# Designing a minibinder against an HPF/RaiA family protein

The target was an HPF/RaiA family ribosome-associated protein from a Deltaproteobacteria bacterium.

Target sequence: MPIPTEITFHEIPHSDSVEAAIHRWVARLEHVHDRIIRCMVKIEQPHKSHRQGREFEIHVVLEWWGENIASSRHRHEDIYVAIADAFRASRRQLLHQRDTRRDFVKAPGTVRHVTNM

Starting binder sequence: SLSEREATRALHRLYAKIFRLMDKFQRVIRAGRSSEAVREVEELIREAEELIREAKELAERASTPRGRRALESALDVVKEVREEVEEFLRRIQ

Modelled complex:
């Protein structure tokens, strides 16, 4: 099931190719974690200073089961790099949460294992 | 060597190839286990290795630190995808 994804191009032109890229990054997360409820992506250029150039800022918010939320923000002059960095950070957060559950908790009773690793 | 503009164009073409690789991998995952899955995954690994070589070459040719860093970021992405494909292969064998 595709993760519901909301993409906002804030005061910048919409790009079909950028939107398609974001959906591919989201799809990559689907096979890392199967309980993602939704993804929100905001794309901005918050600093219009000529000295810094035109950096894009990407904000990725992931929500998954159990009221868990992860957020990342990354900047880069190239929009694809900014998107990649933001999603790679989000992926690391998901993997950390998954790996923490895999660290051999010998609690009596109702420990749920992640066995796909 | 690559100017900053040339590095940017190369980066975008490289990401297009990376996304096609990701799309192919996703389709194999969704298809599930089959007699063809091992061969398909082995082909994905070879494609990932080709992209790693291409990304390394482009990063080495970049004339600016900014261009080099961007291409090295893409290289890291391909390495991560290769690791994911390799892990999947181990699970289906």
């Amino acid at each position: 099931m595709p993760i519901p994804t909301e993409i906002t191009f804030h005061e910048i032109p919409h790009s079909d190719s950028v939107e398609a890229a974001i959906h591919r990054w989201v799809a990559r997360l689907e096979h890392v974690h199967d309980r993602i409820i939704r993804c929100m992506v905001k794309i901005e250029q918050p600093h219009k200073s000529h000295r810094q150039g035109r950096e894009f800022e990407i904000h990725v918010v992931l929500e998954w089961w159990g009221e868990n939320i992860a957020s990342s923000r990354h900047r880069h002059e190239d929009i694809y790099v900014a998107i990649a960095d933001a999603f790679r950070a989000s992926r690391r957060q998901l993997l950390h949460q998954r790996d923490t559950r895999r660290d051999f908790v010998k609690a009596p009773g109702t420990v749920r294992h992640v066995t796909n690793m | 060597s690559l100017s900053e503009r040339e590095a940017t164009r190369a980066l975008h073409r490289l990401y297009a190839k990376i996304f096609r690789l990701m799309d192919k991998f996703q389709r194999v995952i969704r298809a599930g286990r089959s007699s063809e899955a091992v061969r398909e995954v082995e082909e994905l690994i070879r494609e990932a290795e080709e992209l790693i070589r291409e990304a390394k070459e482009l990063a080495e040719r970049a004339s600016t630190p900014r261009g080099r860093r961007a291409l090295e970021s893409a290289l890291d992405v391909v390495k991560e995808v290769r690791e994911e494909v390799e892990e999947f292969l181990r699970r289906i064998q």

All structures and binding effects described here were computed, and only experiments could confirm them.

## Trial 1: Position 80

With glutamine in place of Glu80, in helix 3, the binder was far less likely to bind, by the model. Glu80 had formed salt bridges with the target's Arg28 and Arg88 and had also rested against Arg88. The variant could not be placed reliably on the target. Glutamine is close to glutamate in size and shape but has no charge, so the negative charge was probably what mattered beside these arginines. The starting design remained the parent sequence, the best so far and the basis for the next trial.

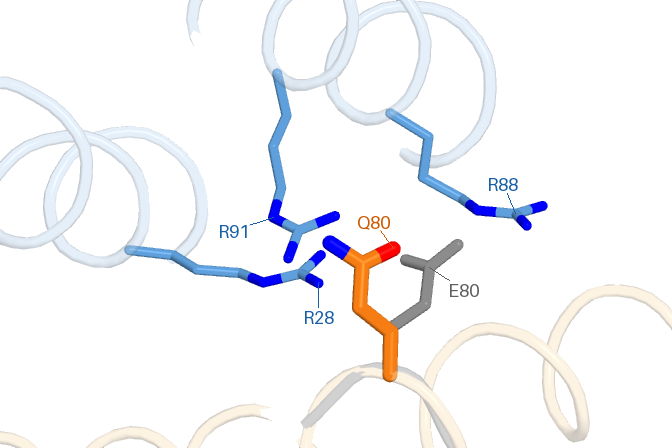
Glutamine in place of Glu80, laid onto the earlier design's pose near target Arg28, Arg88 and Arg91, with the old side chain gray, the new one orange and target residues blue. Dashes in these pictures mark polar contacts in a single prediction; a bond that most other predictions lack is treated as absent in the text.

## Trial 2: Positions 12 and 26

Helix 1 received arginine in place of His12 and glutamate in place of Gln26. The predicted effect was negative, and neither change was kept. His12 had hydrogen bonded to the target's Asp78 and lain against its Tyr80, whereas arginine touched both and formed a salt bridge with Asp78.

Gln26 had rested on target Ala27. Glutamate there hydrogen bonded to target His31, while binder Glu84 lost its own hydrogen bond to that residue. The new glutamate also sat near the like charge of target Glu30. That repulsion may have outweighed the new salt bridge, though the changes were not tested separately.

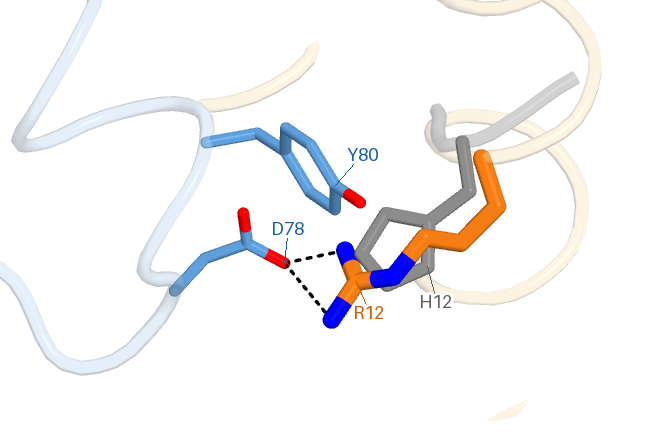
Arginine in place of His12, with target Asp78 and Tyr80.

## Trial 3: Positions 30 and 80

Isoleucine in place of Arg30, in helix 1, together with aspartate in place of Glu80, left the binder about as likely to bind, by the model. The parent sequence was retained.

Arg30 had paired with target Glu30, and isoleucine made no lasting contact, so that salt bridge appeared dispensable. The shorter Asp80 held its salt bridge to target Arg88 but no longer reached Arg28. Binder Phe19 also came away from target Trp25, and binder Glu84 lost its hydrogen bond to target His31. Set beside trial 1, this suggested that charge mattered more than length at position 80.

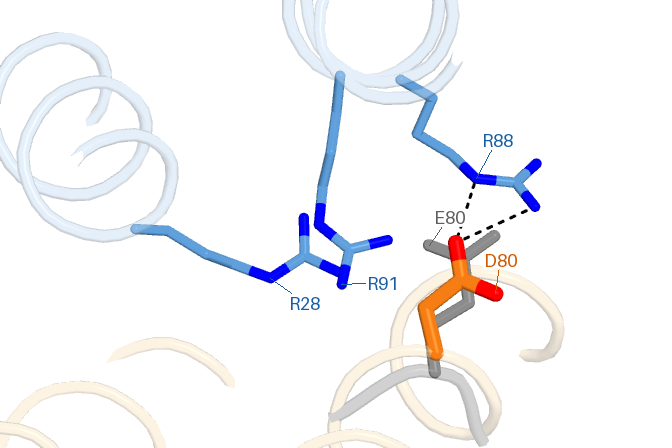
Aspartate in place of Glu80, with target Arg28, Arg88 and Arg91.

## Trial 4: Position 84

Arginine in place of Glu84, in helix 3, had a strongly negative predicted effect and was discarded. The glutamate had formed salt bridges with target Arg28 and Arg91 and a hydrogen bond with His31. The variant adopted a different pose, in which the new arginine lay against target Trp65. Reversing the charge probably turned attraction into repulsion at the target's arginine cluster, disfavoring the original arrangement.

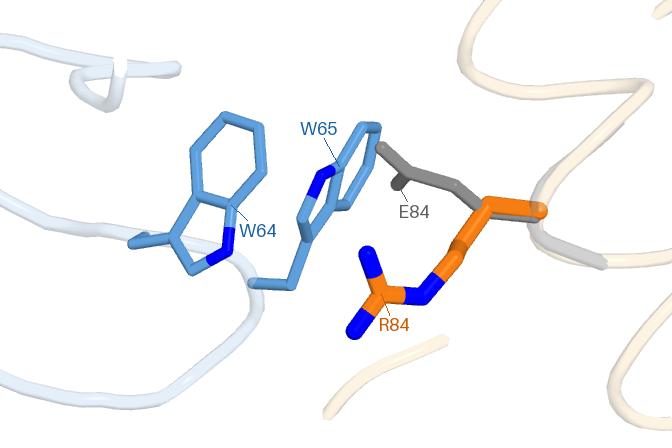
Arginine in place of Glu84, with target Trp64 and Trp65 and the old binder laid onto the new pose.

## Trial 5: Positions 69 and 81

This trial put alanine in place of both Arg69 and Val81 in the binder's helix 3. By the model, the variant was much less likely to bind, and it went no further. Neither arginine nor alanine at position 69 engaged the target consistently, and valine and alanine at 81 only grazed target Arg28.

These contacts did not explain the drop. In helix 1, however, Phe19 lost its packing on target Trp25, and Asp23 its packing on target Arg24. The original side chains may have helped hold the binder's helices in position.

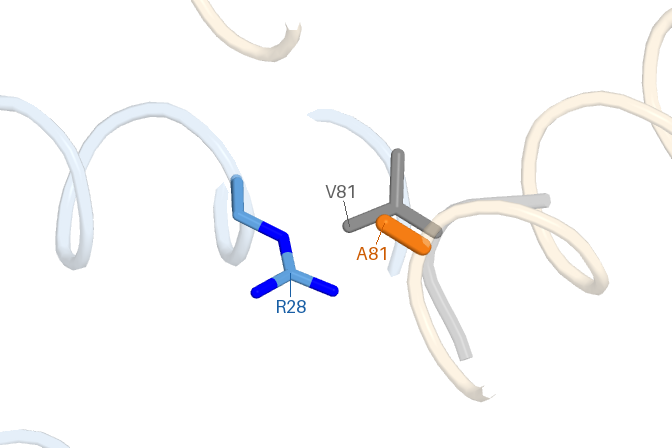
Alanine in place of binder Val81, with target Arg28.

## Trial 6: Position 19

For tyrosine in place of Phe19, in helix 1, the predicted effect was positive. Phenylalanine had nestled against target Ala21, Arg24, Trp25 and Tyr80. Tyrosine gave up the Tyr80 contact, kept the others and added a hydrogen bond to Trp25. The site seemed to suit an aromatic ring with a polar tip, since the ring preserved most of the packing while the hydroxyl offered a way to hydrogen bond. This variant became the parent sequence.

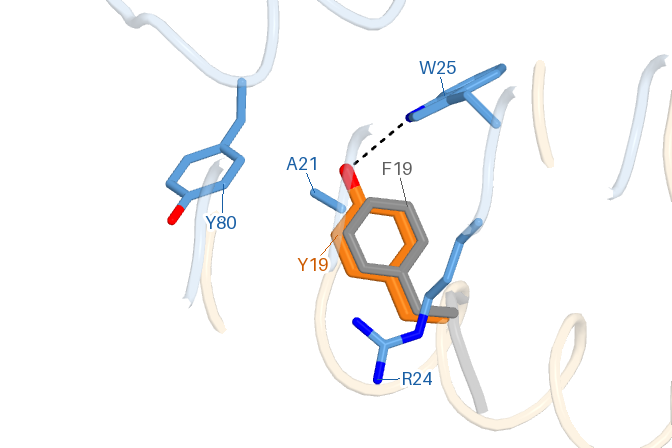
Tyrosine in place of Phe19, with target Ala21, Arg24, Trp25 and Tyr80.

## Trial 7: Positions 11 and 77

Glutamate in place of Leu11, in helix 1, was combined with threonine in place of Val77, in helix 3. The pair made the binder far less likely to bind, by the model, and was dropped.

Leu11 had leaned on target Asp78, and Val77 on target Trp25, but no dependable pose emerged for the variant. Glutamate could have been repelled by Asp78, and threonine would have brought a hydroxyl into a nonpolar contact. Either change, or both, could have been responsible.

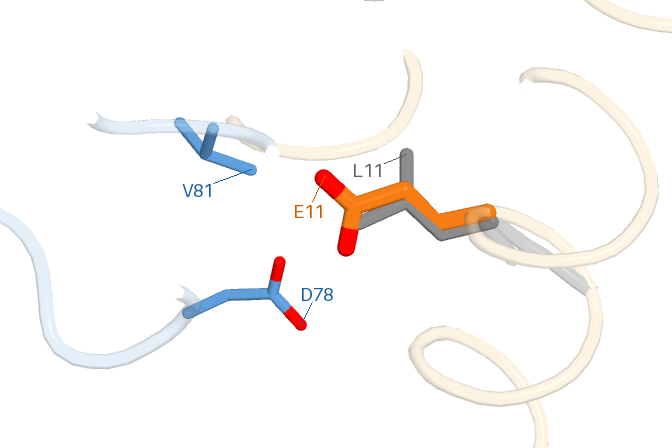
Glutamate in place of Leu11, laid onto the earlier design's pose near target Asp78 and Val81.

## Trial 8: Positions 19 and 66

The changes were alanine in place of Tyr19 and, in helix 3, tyrosine in place of Arg66. Their predicted effect was large and negative, so the parent sequence stood.

The model found no convincing placement for this variant. Alanine lacked the ring that had covered target Ala21, Arg24 and Trp25, and tyrosine could not reproduce Arg66's salt bridge to target Glu77. Losing the ring was a plausible cause, but its share could not be separated from that of the lost charge.

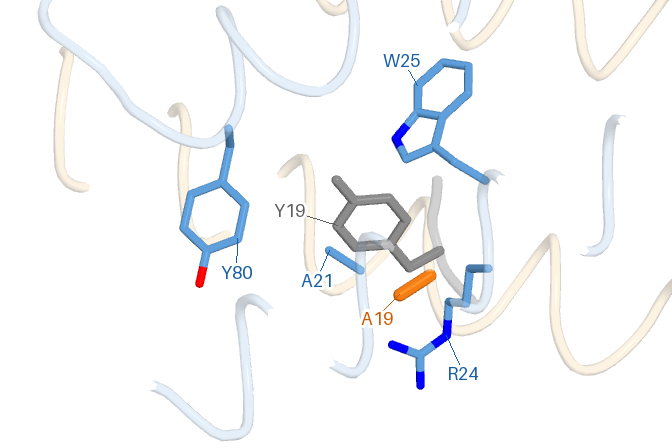
Alanine in place of Tyr19, with target Ala21, Arg24, Trp25 and Tyr80.

## Trial 9: Position 29

The predicted effect of glutamine in place of Ile29, in helix 1, was roughly neutral, and the change was not adopted. Isoleucine had rested against target His31, and glutamine did the same while adding a hydrogen bond. Meanwhile, binder Gln26 lost the hydrogen bond it made to His31 in the parent sequence, and binder Glu84 gained packing on target Arg91. His31 had in effect traded partners, which may explain why little changed.

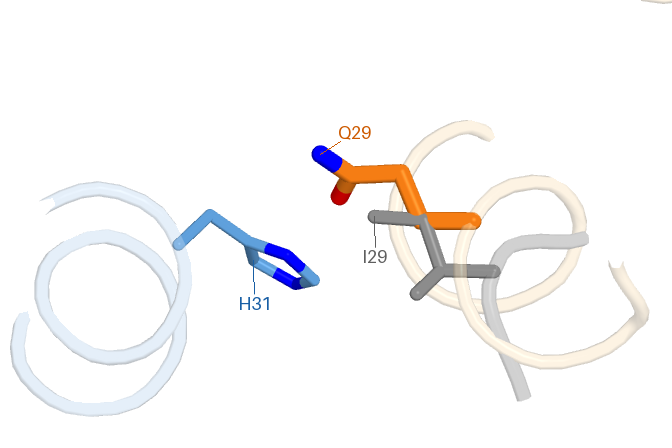
Glutamine in place of Ile29, with target His31.

## Trial 10: Positions 12 and 73

A variant with asparagine in place of His12 and isoleucine in place of Ser73, in helix 3, was much less likely to bind, by the model. It was set aside.

His12 had hydrogen bonded to target Asp78 and packed against Asp78 and Tyr80, while Ser73 had hydrogen bonded to target Asp85. The variant's position on the target was uncertain. Asparagine offered less packing surface than the histidine ring, and isoleucine would have put a bulkier, nonpolar group beside a carboxylate. Both were possible causes.

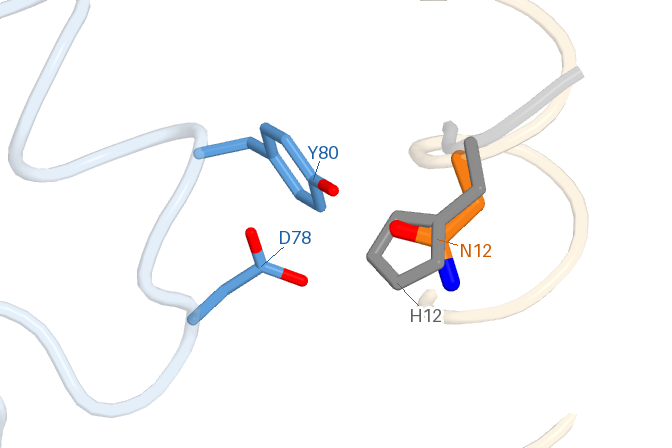
Asparagine in place of His12, with target Asp78 and Tyr80.

## Trial 11: Positions 77 and 80

Helix 3 took tyrosine in place of Val77 and tryptophan in place of Glu80. The predicted effect was sharply negative, and both were rejected. Val77 had fitted against target Trp25, and Glu80 had paired with target Arg28 and Arg88. With the large rings present, no reliable pose was found. Crowding may have contributed, although trial 1 suggested that losing the charge at position 80 could suffice.

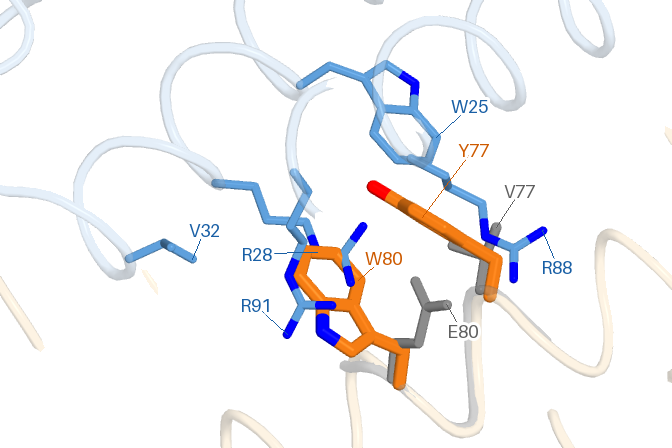
Tryptophan in place of Glu80 and tyrosine in place of Val77, laid onto the earlier design's pose near target Trp25, Arg28, Val32, Arg88 and Arg91.

## Trial 12: Positions 77 and 80

Next came glutamate in place of Val77 with tyrosine in place of Glu80. By the model, this binder was far less likely to bind, leaving the parent sequence unchanged. It had no well-defined pose. The changes preserved net charge but moved the acid about one helical turn, from the target's Arg28 and Arg88 to the spot where valine had met Trp25. An acid apparently had to sit at the right position, or was itself unwelcome beside the tryptophan.

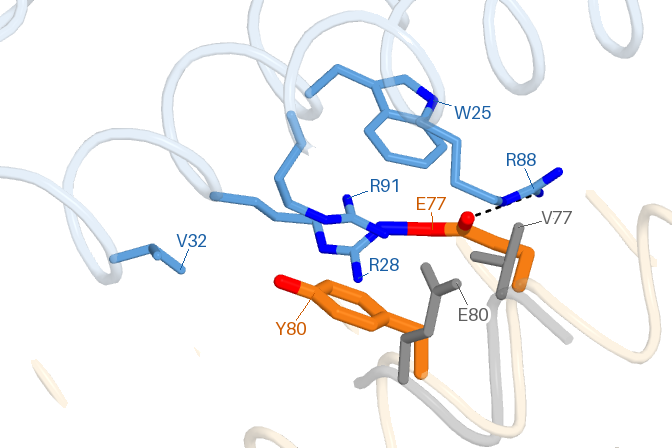
Tyrosine in place of Glu80 and glutamate in place of Val77, with target Trp25, Arg28, Val32, Arg88 and Arg91.

## Trial 13: Positions 26 and 70

Histidine in place of Gln26 and methionine in place of Ala70, in helix 3, made the binder more likely to bind, by the model. Both entered the parent sequence.

Gln26 had hydrogen bonded to target His31, whereas histidine lay against target Ala27, and nearby binder Phe25 gained contact with His31. Ala70 had only brushed target Val81, but the longer, flexible methionine settled against both Val81 and His76 of the target. Fuller packing was a likely reason for the gain, though neither change could be credited alone.

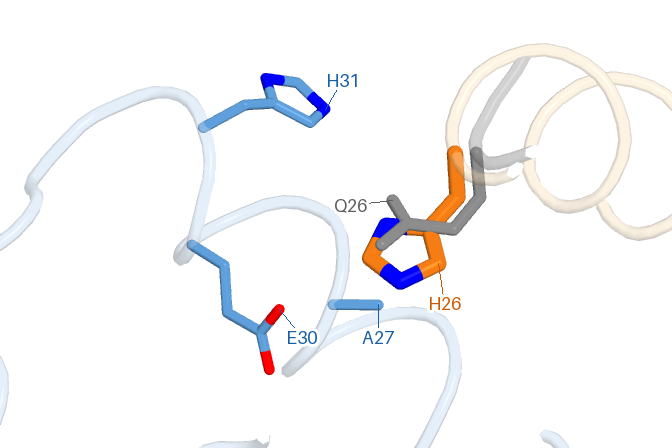
Histidine in place of Gln26, with target Ala27, Glu30 and His31.

## Trial 14: Positions 66 and 73

Lysine in place of Arg66 and threonine in place of Ser73 had little predicted effect, and were not carried forward. Lysine preserved the salt bridge to target Glu77. Ser73 only skimmed target Asp85 and Arg88 in this parent sequence, as did threonine, so each replacement kept its predecessor's role. Salt bridges also appeared from binder Asp76 to target Arg88 and from binder Glu80 to target Arg91, without evident benefit.

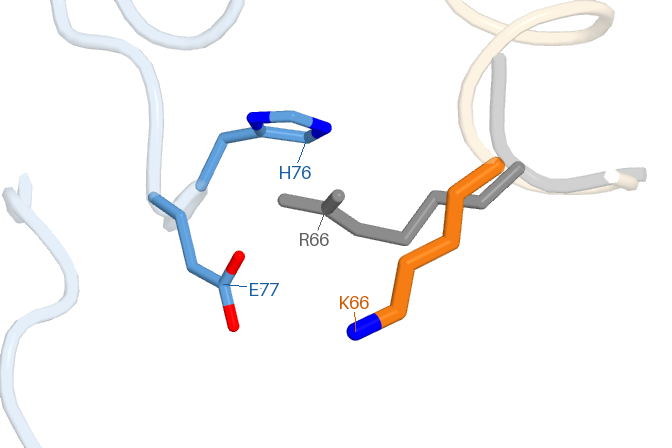
Lysine in place of Arg66, with target His76 and Glu77.

## Trial 15: Positions 29 and 84

With phenylalanine in place of Ile29 and aspartate in place of Glu84, the predicted effect was positive, and the variant became the parent sequence. Phenylalanine took over isoleucine's contact with target His31. Aspartate retained the salt bridges to target Arg28 and Arg91 but lost glutamate's packing on Arg28 and His31.

Along helix 1, Leu11 gained contact with target Asp78, Tyr15 with target Tyr80, and Met22 with target Arg24. The aromatic ring and shorter acid may together have let this helix sit more snugly.

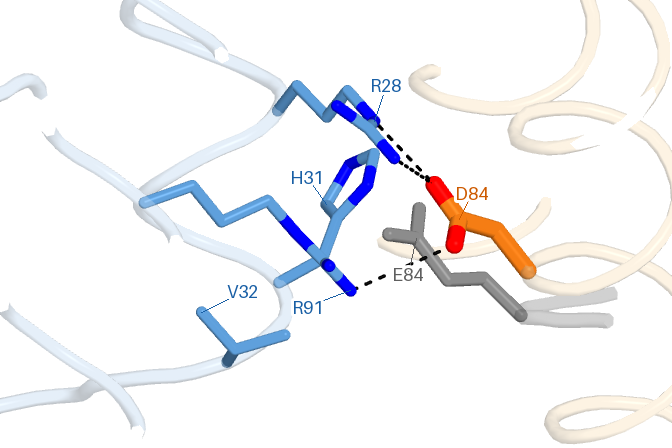
Aspartate in place of Glu84, with target Arg28, His31, Val32 and Arg91.

## Trial 16: Positions 66 and 80

Alanine in place of Arg66 was paired with phenylalanine in place of Glu80. The result was far less likely to bind, by the model, and was not kept.

Alanine lost the salt bridge to target Glu77. Phenylalanine lay against target Trp25, Arg88 and Arg91, but the salt bridges to Arg28 and Arg88 were gone. Binder Leu11 gained contact with target Val81, while binder Met22, His26 and Met70 lost packing on target Arg24, His31 and His76, respectively. The new packing apparently could not make up for the missing charge pairs and contacts.

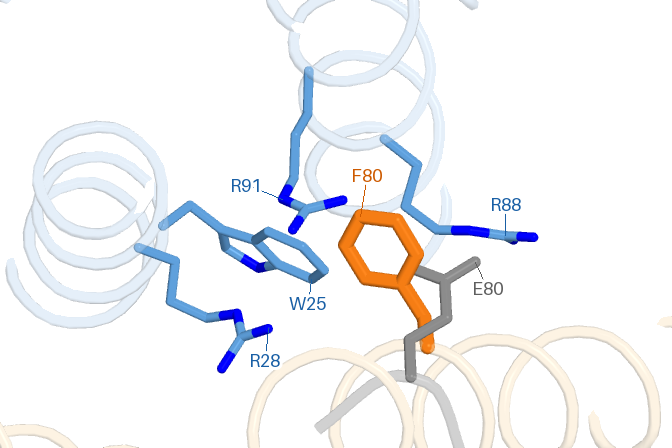
Phenylalanine in place of Glu80, with target Trp25, Arg28, Arg88 and Arg91.

## The final design

The best design came from trial 15 and differed from the start at Tyr19, His26, Phe29, Met70 and Asp84. By the model, it was far more likely to bind than the starting design, and its interface was predicted with confidence.

Final binder sequence: SLSEREATRALHRLYAKIYRLMDKFHRVFRAGRSSEAVREVEELIREAEELIREAKELAERASTPRGRRMLESALDVVKEVREDVEEFLRRIQ

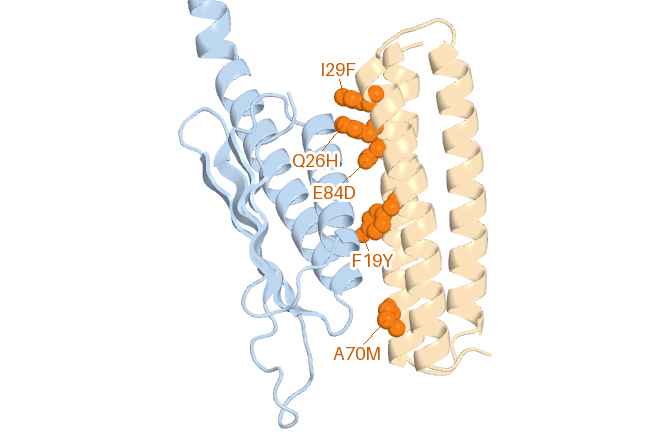
The whole final complex, with the target pale blue, the binder pale orange and side chains that differ from the start as orange spheres.

## What the target wants from a binder

The predictions favored acids at binder positions 80 and 84, facing the target's Arg28, Arg88 and Arg91. Either glutamate or aspartate served. Every variant without the acid at 80 fared much worse, as did arginine at 84.

Around target Trp25, they favored tyrosine at binder position 19, supported by Met22 and a compact, nonpolar Val77. Near target His31, the best design used the rings of Phe25, His26 and Phe29, and its Met70 reached target His76. Binder Leu11, His12 and Tyr15 covered target Asp78 and Tyr80, Asp23 paired with target Arg24, and either arginine or lysine at 66 paired with target Glu77.

On the less certain evidence of paired changes, the predictions argued against acids at binder positions 11 and 26, polar or bulky residues at 77, isoleucine at 73, and loss of the ring at 12 or 19 or the charge at 66. They also disfavored trimming binder Arg69 and Val81 together, even though these residues hardly met the target.